# Designing a helical minibinder for an ABM domain

The binder covers a helical surface on an ABM domain-containing protein from Actinomycetes, where nonpolar side chains and small residues lie among acidic ones.

Target: MSTSQQIRGTARITIHEGRLEEFRRLAARCVEIVRAEEPGTLEYAFYLDADGTHWLVHERYRDSAAGLEHMDNIGALMEELSQVCTMTGEVCGTPSPELRAALEAGGVTVYEPADSAW

Starting binder, 74 residues: HLTEAERQFYRDRIAHSKRRLAINIQYLERLIRKAIANGLGPEGLKLFLFFKAVWTFFMEYNKMLIRESKEALA

This is the structural model for those sequences.
Amino acid sequence: MSTSQQIRGTARITIHEGRLEEFRRLAARCVEIVRAEEPGTLEYAFYLDADGTHWLVHERYRDSAAGLEHMDNIGALMEELSQVCTMTGEVCGTPSPELRAALEAGGVTVYEPADSAW
Amino acid sequence: HLTEAERQFYRDRIAHSKRRLAINIQYLERLIRKAIANGLGPEGLKLFLFFKAVWTFFMEYNKMLIRESKEALA
């Protein structure tokens, strides 16, 4: 599997006051969908701060089509999540034209590969 | 000429994208019904327009995948 096609993403989440339990239920449903339906999602990991107020999600997709499939699959849950948290994000990689359009429409900044120590 | 594995890939993609298209349409209709029933404030309008764009994008994306997959199988 070529790593040059992989798409990496980070979502940064701030939970609205009093809404942590609902967020956890919705996030668990997202994880279930990824496990059941997304063999192209290589990493989908949630991390939280000490208070559970700020979360990070680290994402990695085999290629742009896998990223689009994920966005399509969880769109309904993202609508529900918008009521309980605010979210920003960025992506690293070289997205296909279709994925780039979706990311730009969602306000997600795309960072292209540059230099690497490795 | 396509291999059998390639033909099966395109048939599976058509079936999957048809299911996704139906789901995208369903959620757009739900979004519109909720807006009509509840009205929109300034933040509600912003979210409505955002998710309307999301569902519309994926409807068009899934239509494109169906079309291109049918062309590949022709």

The binder's second helix lays aromatic side chains along the target from L68 to S82 and against E98, A102 and G106. Binder residues R20 and N24, on the first helix, and N62, on the second, form hydrogen bonds with target D72.

All structures and outcomes here are computational predictions, not measurements. Each round modifies the parent, the best design so far. Substitutions always refer to the binder.

## Round 1: F58Y

F58, on the second helix, rests against target L68, M71 and D72. Carrying F58Y, the binder is predicted to bind far more weakly than the parent. Tyrosine keeps these neighbors and adds a hydrogen bond to the L68 backbone, so the contacts do not explain the loss. Accommodating the hydroxyl may cost more than the bond returns.

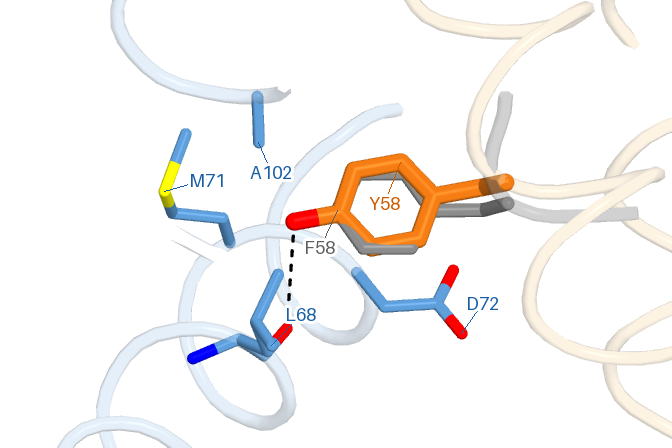
F58Y beside target L68, M71, D72 and A102, with the old side chain gray, the new one orange and target residues blue. Only one of the repeated predictions is pictured each time, with dashes for its possible hydrogen bonds; only those that persist from model to model count as bonds in the text.

## Round 2: F58M

F58M replaces the ring touching target L68, M71 and D72 with a flexible chain. The prediction is a large setback. Methionine retains only D72, and binder W55 loses target A76, although binder K34 gains a salt bridge to target E79. A thin chain probably fills this site less well than a flat ring.

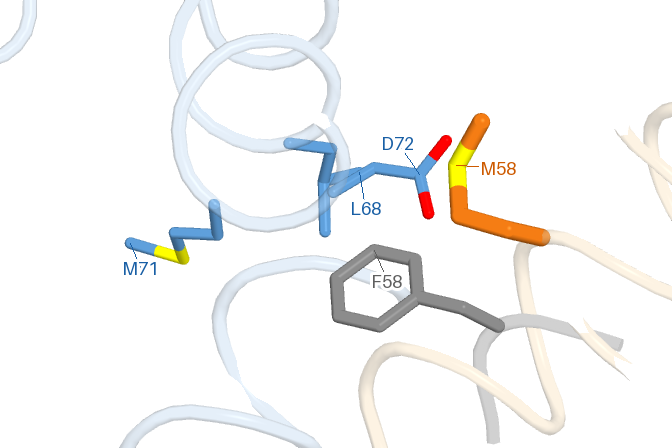
F58M with target L68, M71 and D72.

## Round 3: W55F

W55, on the second helix, lies over target G75 and A76. The computed effect of W55F on binding is an improvement, and this design becomes the parent. Phenylalanine covers the same residues, while binder L31 now touches target E79 and K34 forms a salt bridge with it. The smaller ring may let the first helix settle closer.

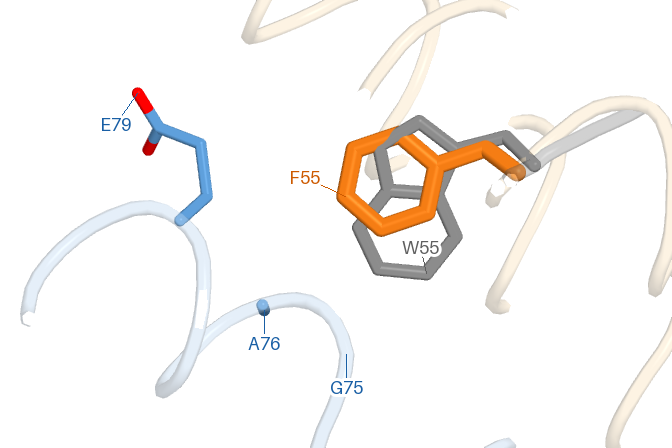
W55F with target G75, A76 and E79.

## Round 4: F58H

F58H puts a smaller, polar ring in place of the one against target L68, M71 and D72. With it, the binder likely ranks far below the parent. No reliable binding arrangement emerges, so there are no contacts to interpret. Histidine may be too polar for this largely nonpolar spot.

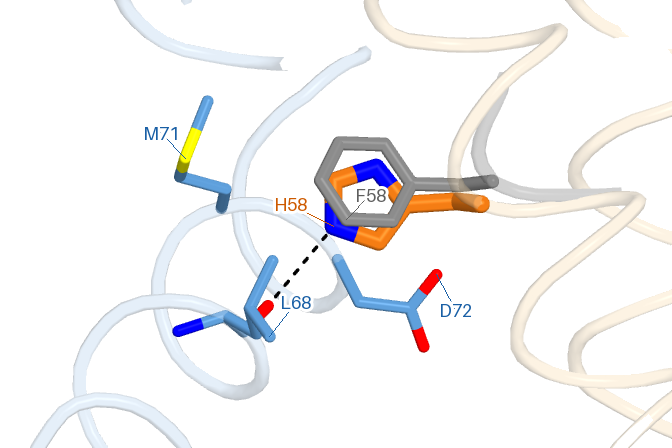
F58H with target L68, M71 and D72.

## Round 5: R13Q/L47K

R13, on the first helix, has no persistent target contact, while L47, on the second, touches target S82. Predicted binding holds about steady with R13Q/L47K, and the parent stays. Q13 also makes no lasting contact. K47 still touches S82 and adds a hydrogen bond to its backbone, with no evident net benefit.

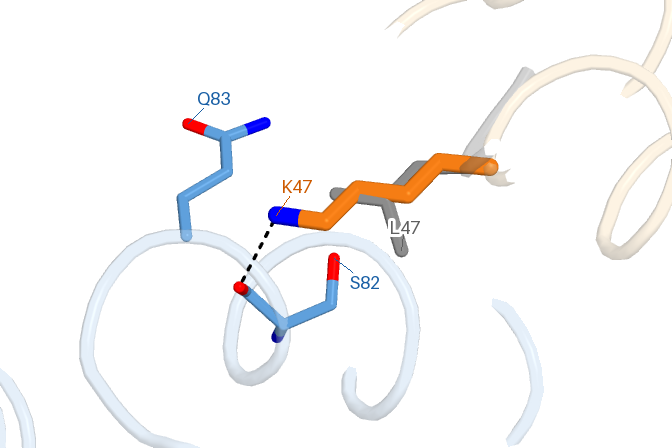
L47K with target S82 and Q83.

## Round 6: F57G

F57, on the second helix, lies against target A102. Carrying F57G, the binder is expected to be far weaker than the parent. Glycine makes no stable contact. Removing the ring probably uncovers nonpolar surface, and glycine's flexibility may also loosen the helix.

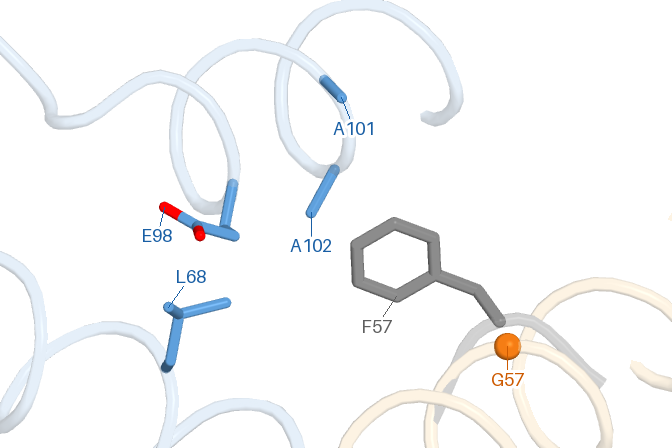
F57G with target L68, E98, A101 and A102.

## Round 7: R30Y

R30, on the first helix, only grazes target A76 and E80. R30Y comes out as roughly neutral in the prediction and is not kept. Tyrosine finds no consistent partner, suggesting that this peripheral position contributes little with either side chain.

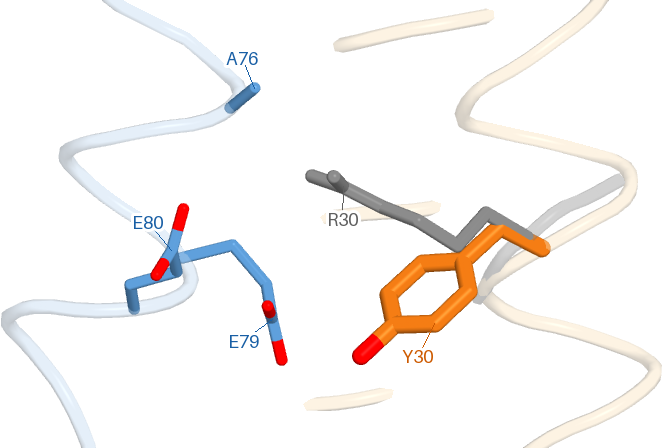
R30Y with target A76, E79 and E80.

## Round 8: F58M

F58M returns, now in the parent containing F55, where F58 still meets target L68, M71 and D72. The modelled effect on binding is a large reduction. Methionine again reaches only D72, supporting the inference that the ring's coverage of L68 and M71 matters in both backgrounds.

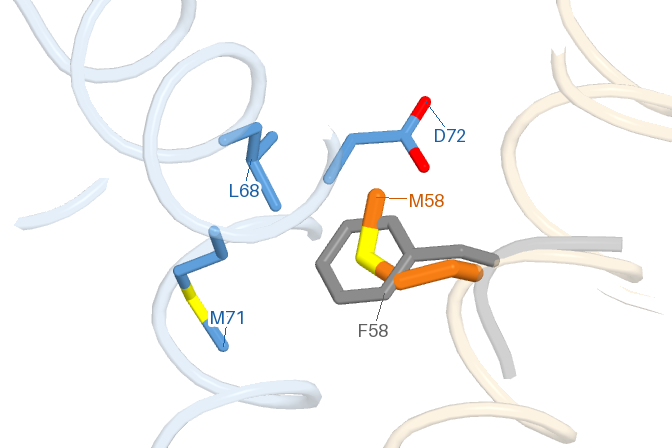
F58M with target L68, M71 and D72.

## Round 9: F9M/Y27N

On the first helix, F9 has no regular target contact and Y27 leans on target A76. With F9M/Y27N, the binder is predicted to rank above the parent, and both substitutions are carried forward. M9 remains without a partner, and N27 only brushes A76. These contacts do not account for the gain, and neither substitution can be credited alone.

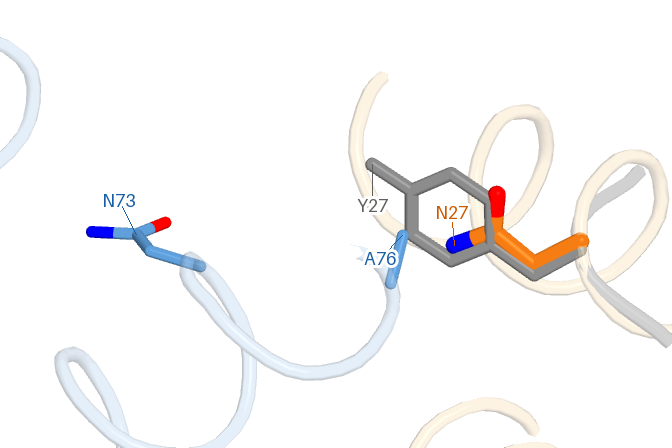
Y27N with target N73 and A76.

## Round 10: K34I/F58L

K34, on the first helix, forms a salt bridge with target E79, and F58 covers target L68, M71 and D72. Predicted binding deteriorates sharply with K34I/F58L.

I34 touches E79 without pairing with its charge, and L58 just skims L68 and D72. The binder shifts: its N27 bonds to the D72 backbone and R30 meets target A76, but R20 loses its backbone bond and packing at D72, and F51 leaves E79. Either substitution could be responsible.

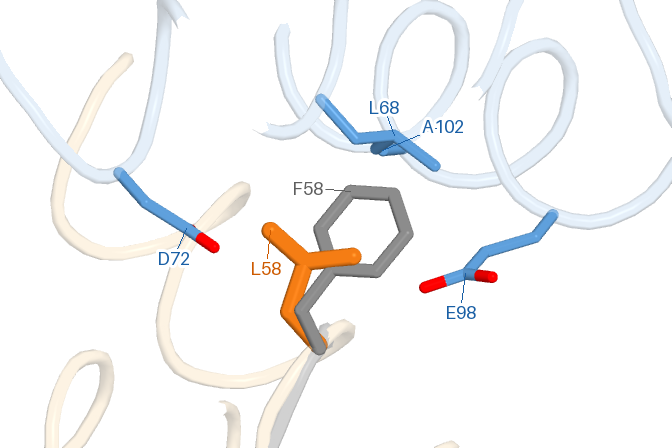
F58L with target L68, D72, E98 and A102, the old binder laid onto the new pose.

## Round 11: H16G/F58L

H16, on the first helix, makes marginal contact with target E69, while F58 sits against target L68, M71 and D72. Carrying H16G/F58L, the binder is probably much weaker than the parent, according to the model.

G16 has no stable contact, and L58 keeps M71 and D72 but misses L68. Binder R20 trades its salt bridge and backbone bond at D72 for a salt bridge to E69, and smaller packing changes occur elsewhere. Leucine may underfill the site, though glycine could also destabilize the first helix.

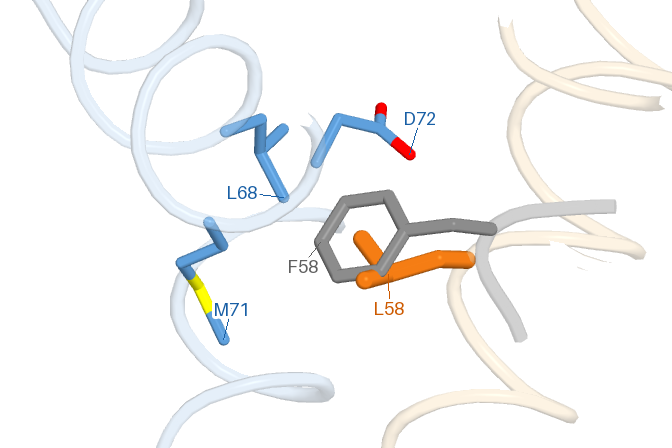
F58L with target L68, M71 and D72.

## Round 12: N24Y

N24, on the first helix, hydrogen-bonds to target D72. For N24Y, the computed result is a major setback. Tyrosine bonds to both the side chain and backbone of D72 and touches target G75. However, binder R20 exchanges its D72 backbone bond for a bond to target N73, and binder L31 and L47 lose E79 and S82, respectively. The bulky ring seems to gain local contacts at the expense of the wider fit.

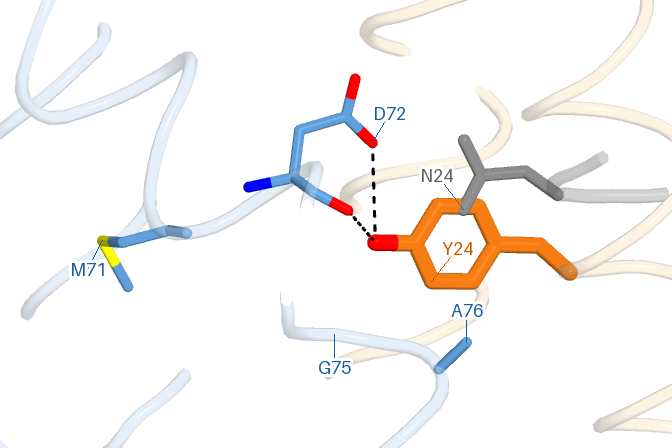
N24Y with target M71, D72, G75 and A76.

## Round 13: V54Y

V54, on the second helix, has no sustained contact with the target. The predicted effect of V54Y is improved binding, making this the new parent. Tyrosine lies against target M71 and G75 and hydrogen-bonds to the M71 backbone. Because glycine has no side chain, G75 plausibly leaves room for a ring to reach surface that valine cannot.

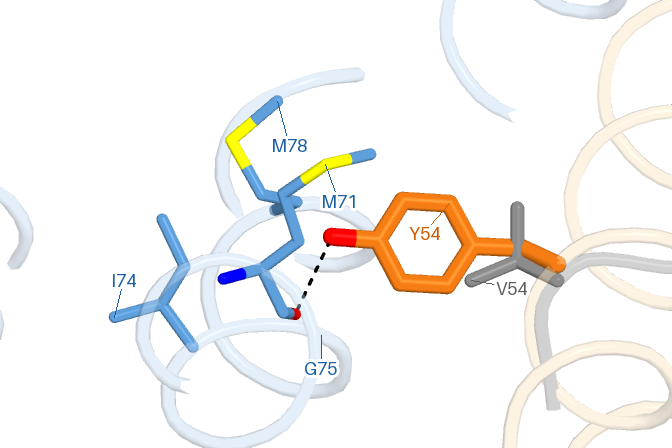
V54Y with target M71, I74, G75 and M78.

## Round 14: L47K/M64A

On the second helix, L47 contacts target S82 and M64 lightly touches target E98. With L47K/M64A, the binder likely ranks alongside the parent, which is retained. K47 again keeps S82 and bonds to its backbone, while A64 has no lasting contact. Both edge positions appear tolerant, although opposing effects could cancel.

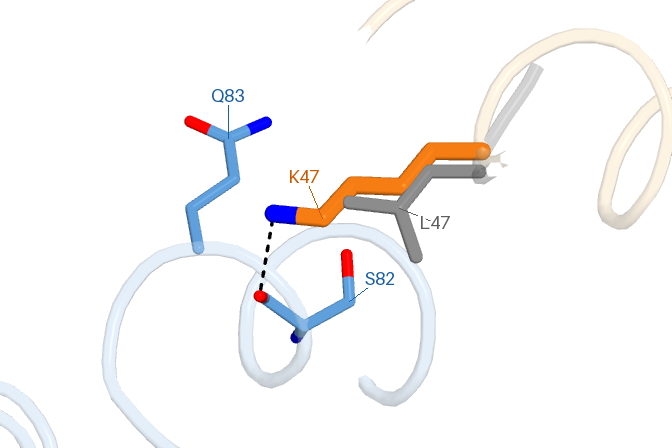
L47K with target S82 and Q83.

## Round 15: K34Y/Y54R

K34 pairs with target E79, and Y54 covers target M71 and G75 while bonding to the M71 backbone. Modelled binding falls far below the parent's with K34Y/Y54R. The prediction yields no dependable placement of the binder. Losing the salt bridge or bringing a charge to a nonpolar patch could each hurt, but their effects cannot be separated.

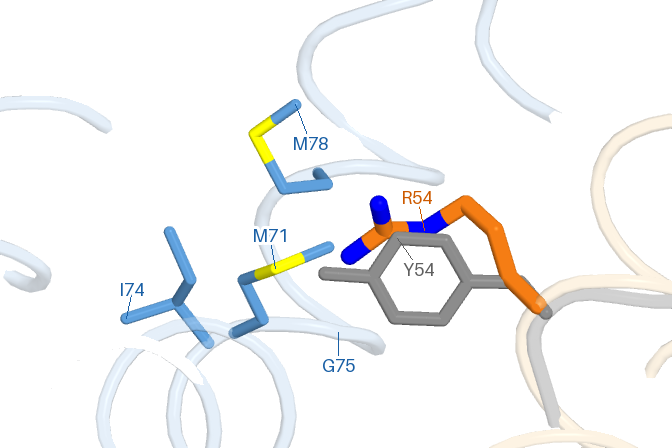
Y54R with target M71, I74, G75 and M78, the variant laid onto the earlier design's pose.

## Round 16: R20Y

R20, on the first helix, lies against target D72, forming a salt bridge and a hydrogen bond to its backbone. Carrying R20Y, the binder is predicted to be weaker than the parent. Tyrosine touches target D72 and N73 and bonds to target E37, while target A76 gains binder N27 and loses F55. A neutral ring probably cannot replace arginine's charge pairing with D72.

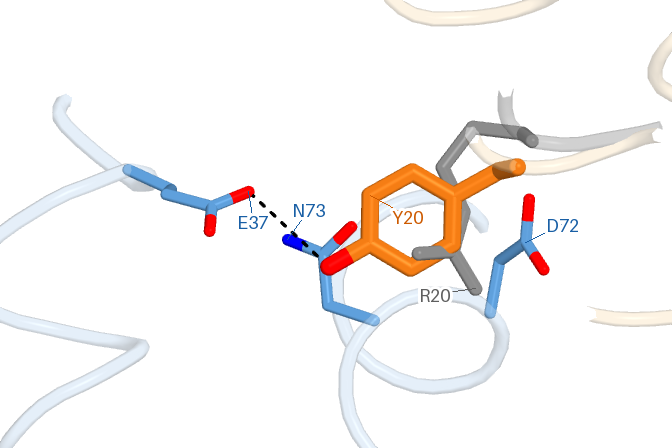
R20Y with target E37, D72 and N73.

## The resulting design

The best design comes from round 13 and carries F9M/Y27N/V54Y/W55F. Its interface is modelled with confidence, and its predicted binding is far better than the starting binder's.

Final binder: HLTEAERQMYRDRIAHSKRRLAINIQNLERLIRKAIANGLGPEGLKLFLFFKAYFTFFMEYNKMLIRESKEALA

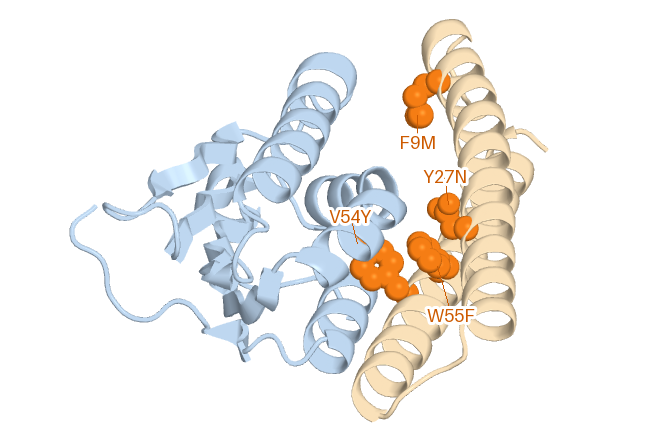
The whole final complex, with the target pale blue, the binder pale orange and side chains that differ from the start as orange spheres.

## What this target wants

The predictions favor an aromatic face on the binder's second helix. Phenylalanine at 58 suits target L68, M71 and D72, and F57 covers L68 and A102. Near target G75, tyrosine is preferred to valine at 54, and phenylalanine to tryptophan at 55. Binder F50, F51 and Y61 extend this face, though they are not varied here.

Around target D72, the predictions favor arginine at binder position 20 and compact, polar asparagine at 24, with the untested N62 also donating a hydrogen bond. Binder L31 and K34 meet target E79, but their individual value is unresolved. Positions 13, 30, 47 and 64 appear tolerant of the substitutions tried.

The predictions argue against replacing F58, even with tyrosine, against glycine at 57, and against tyrosine at 20 or 24. An added hydrogen bond is no guarantee of better predicted binding, so each should be judged with the surrounding fit.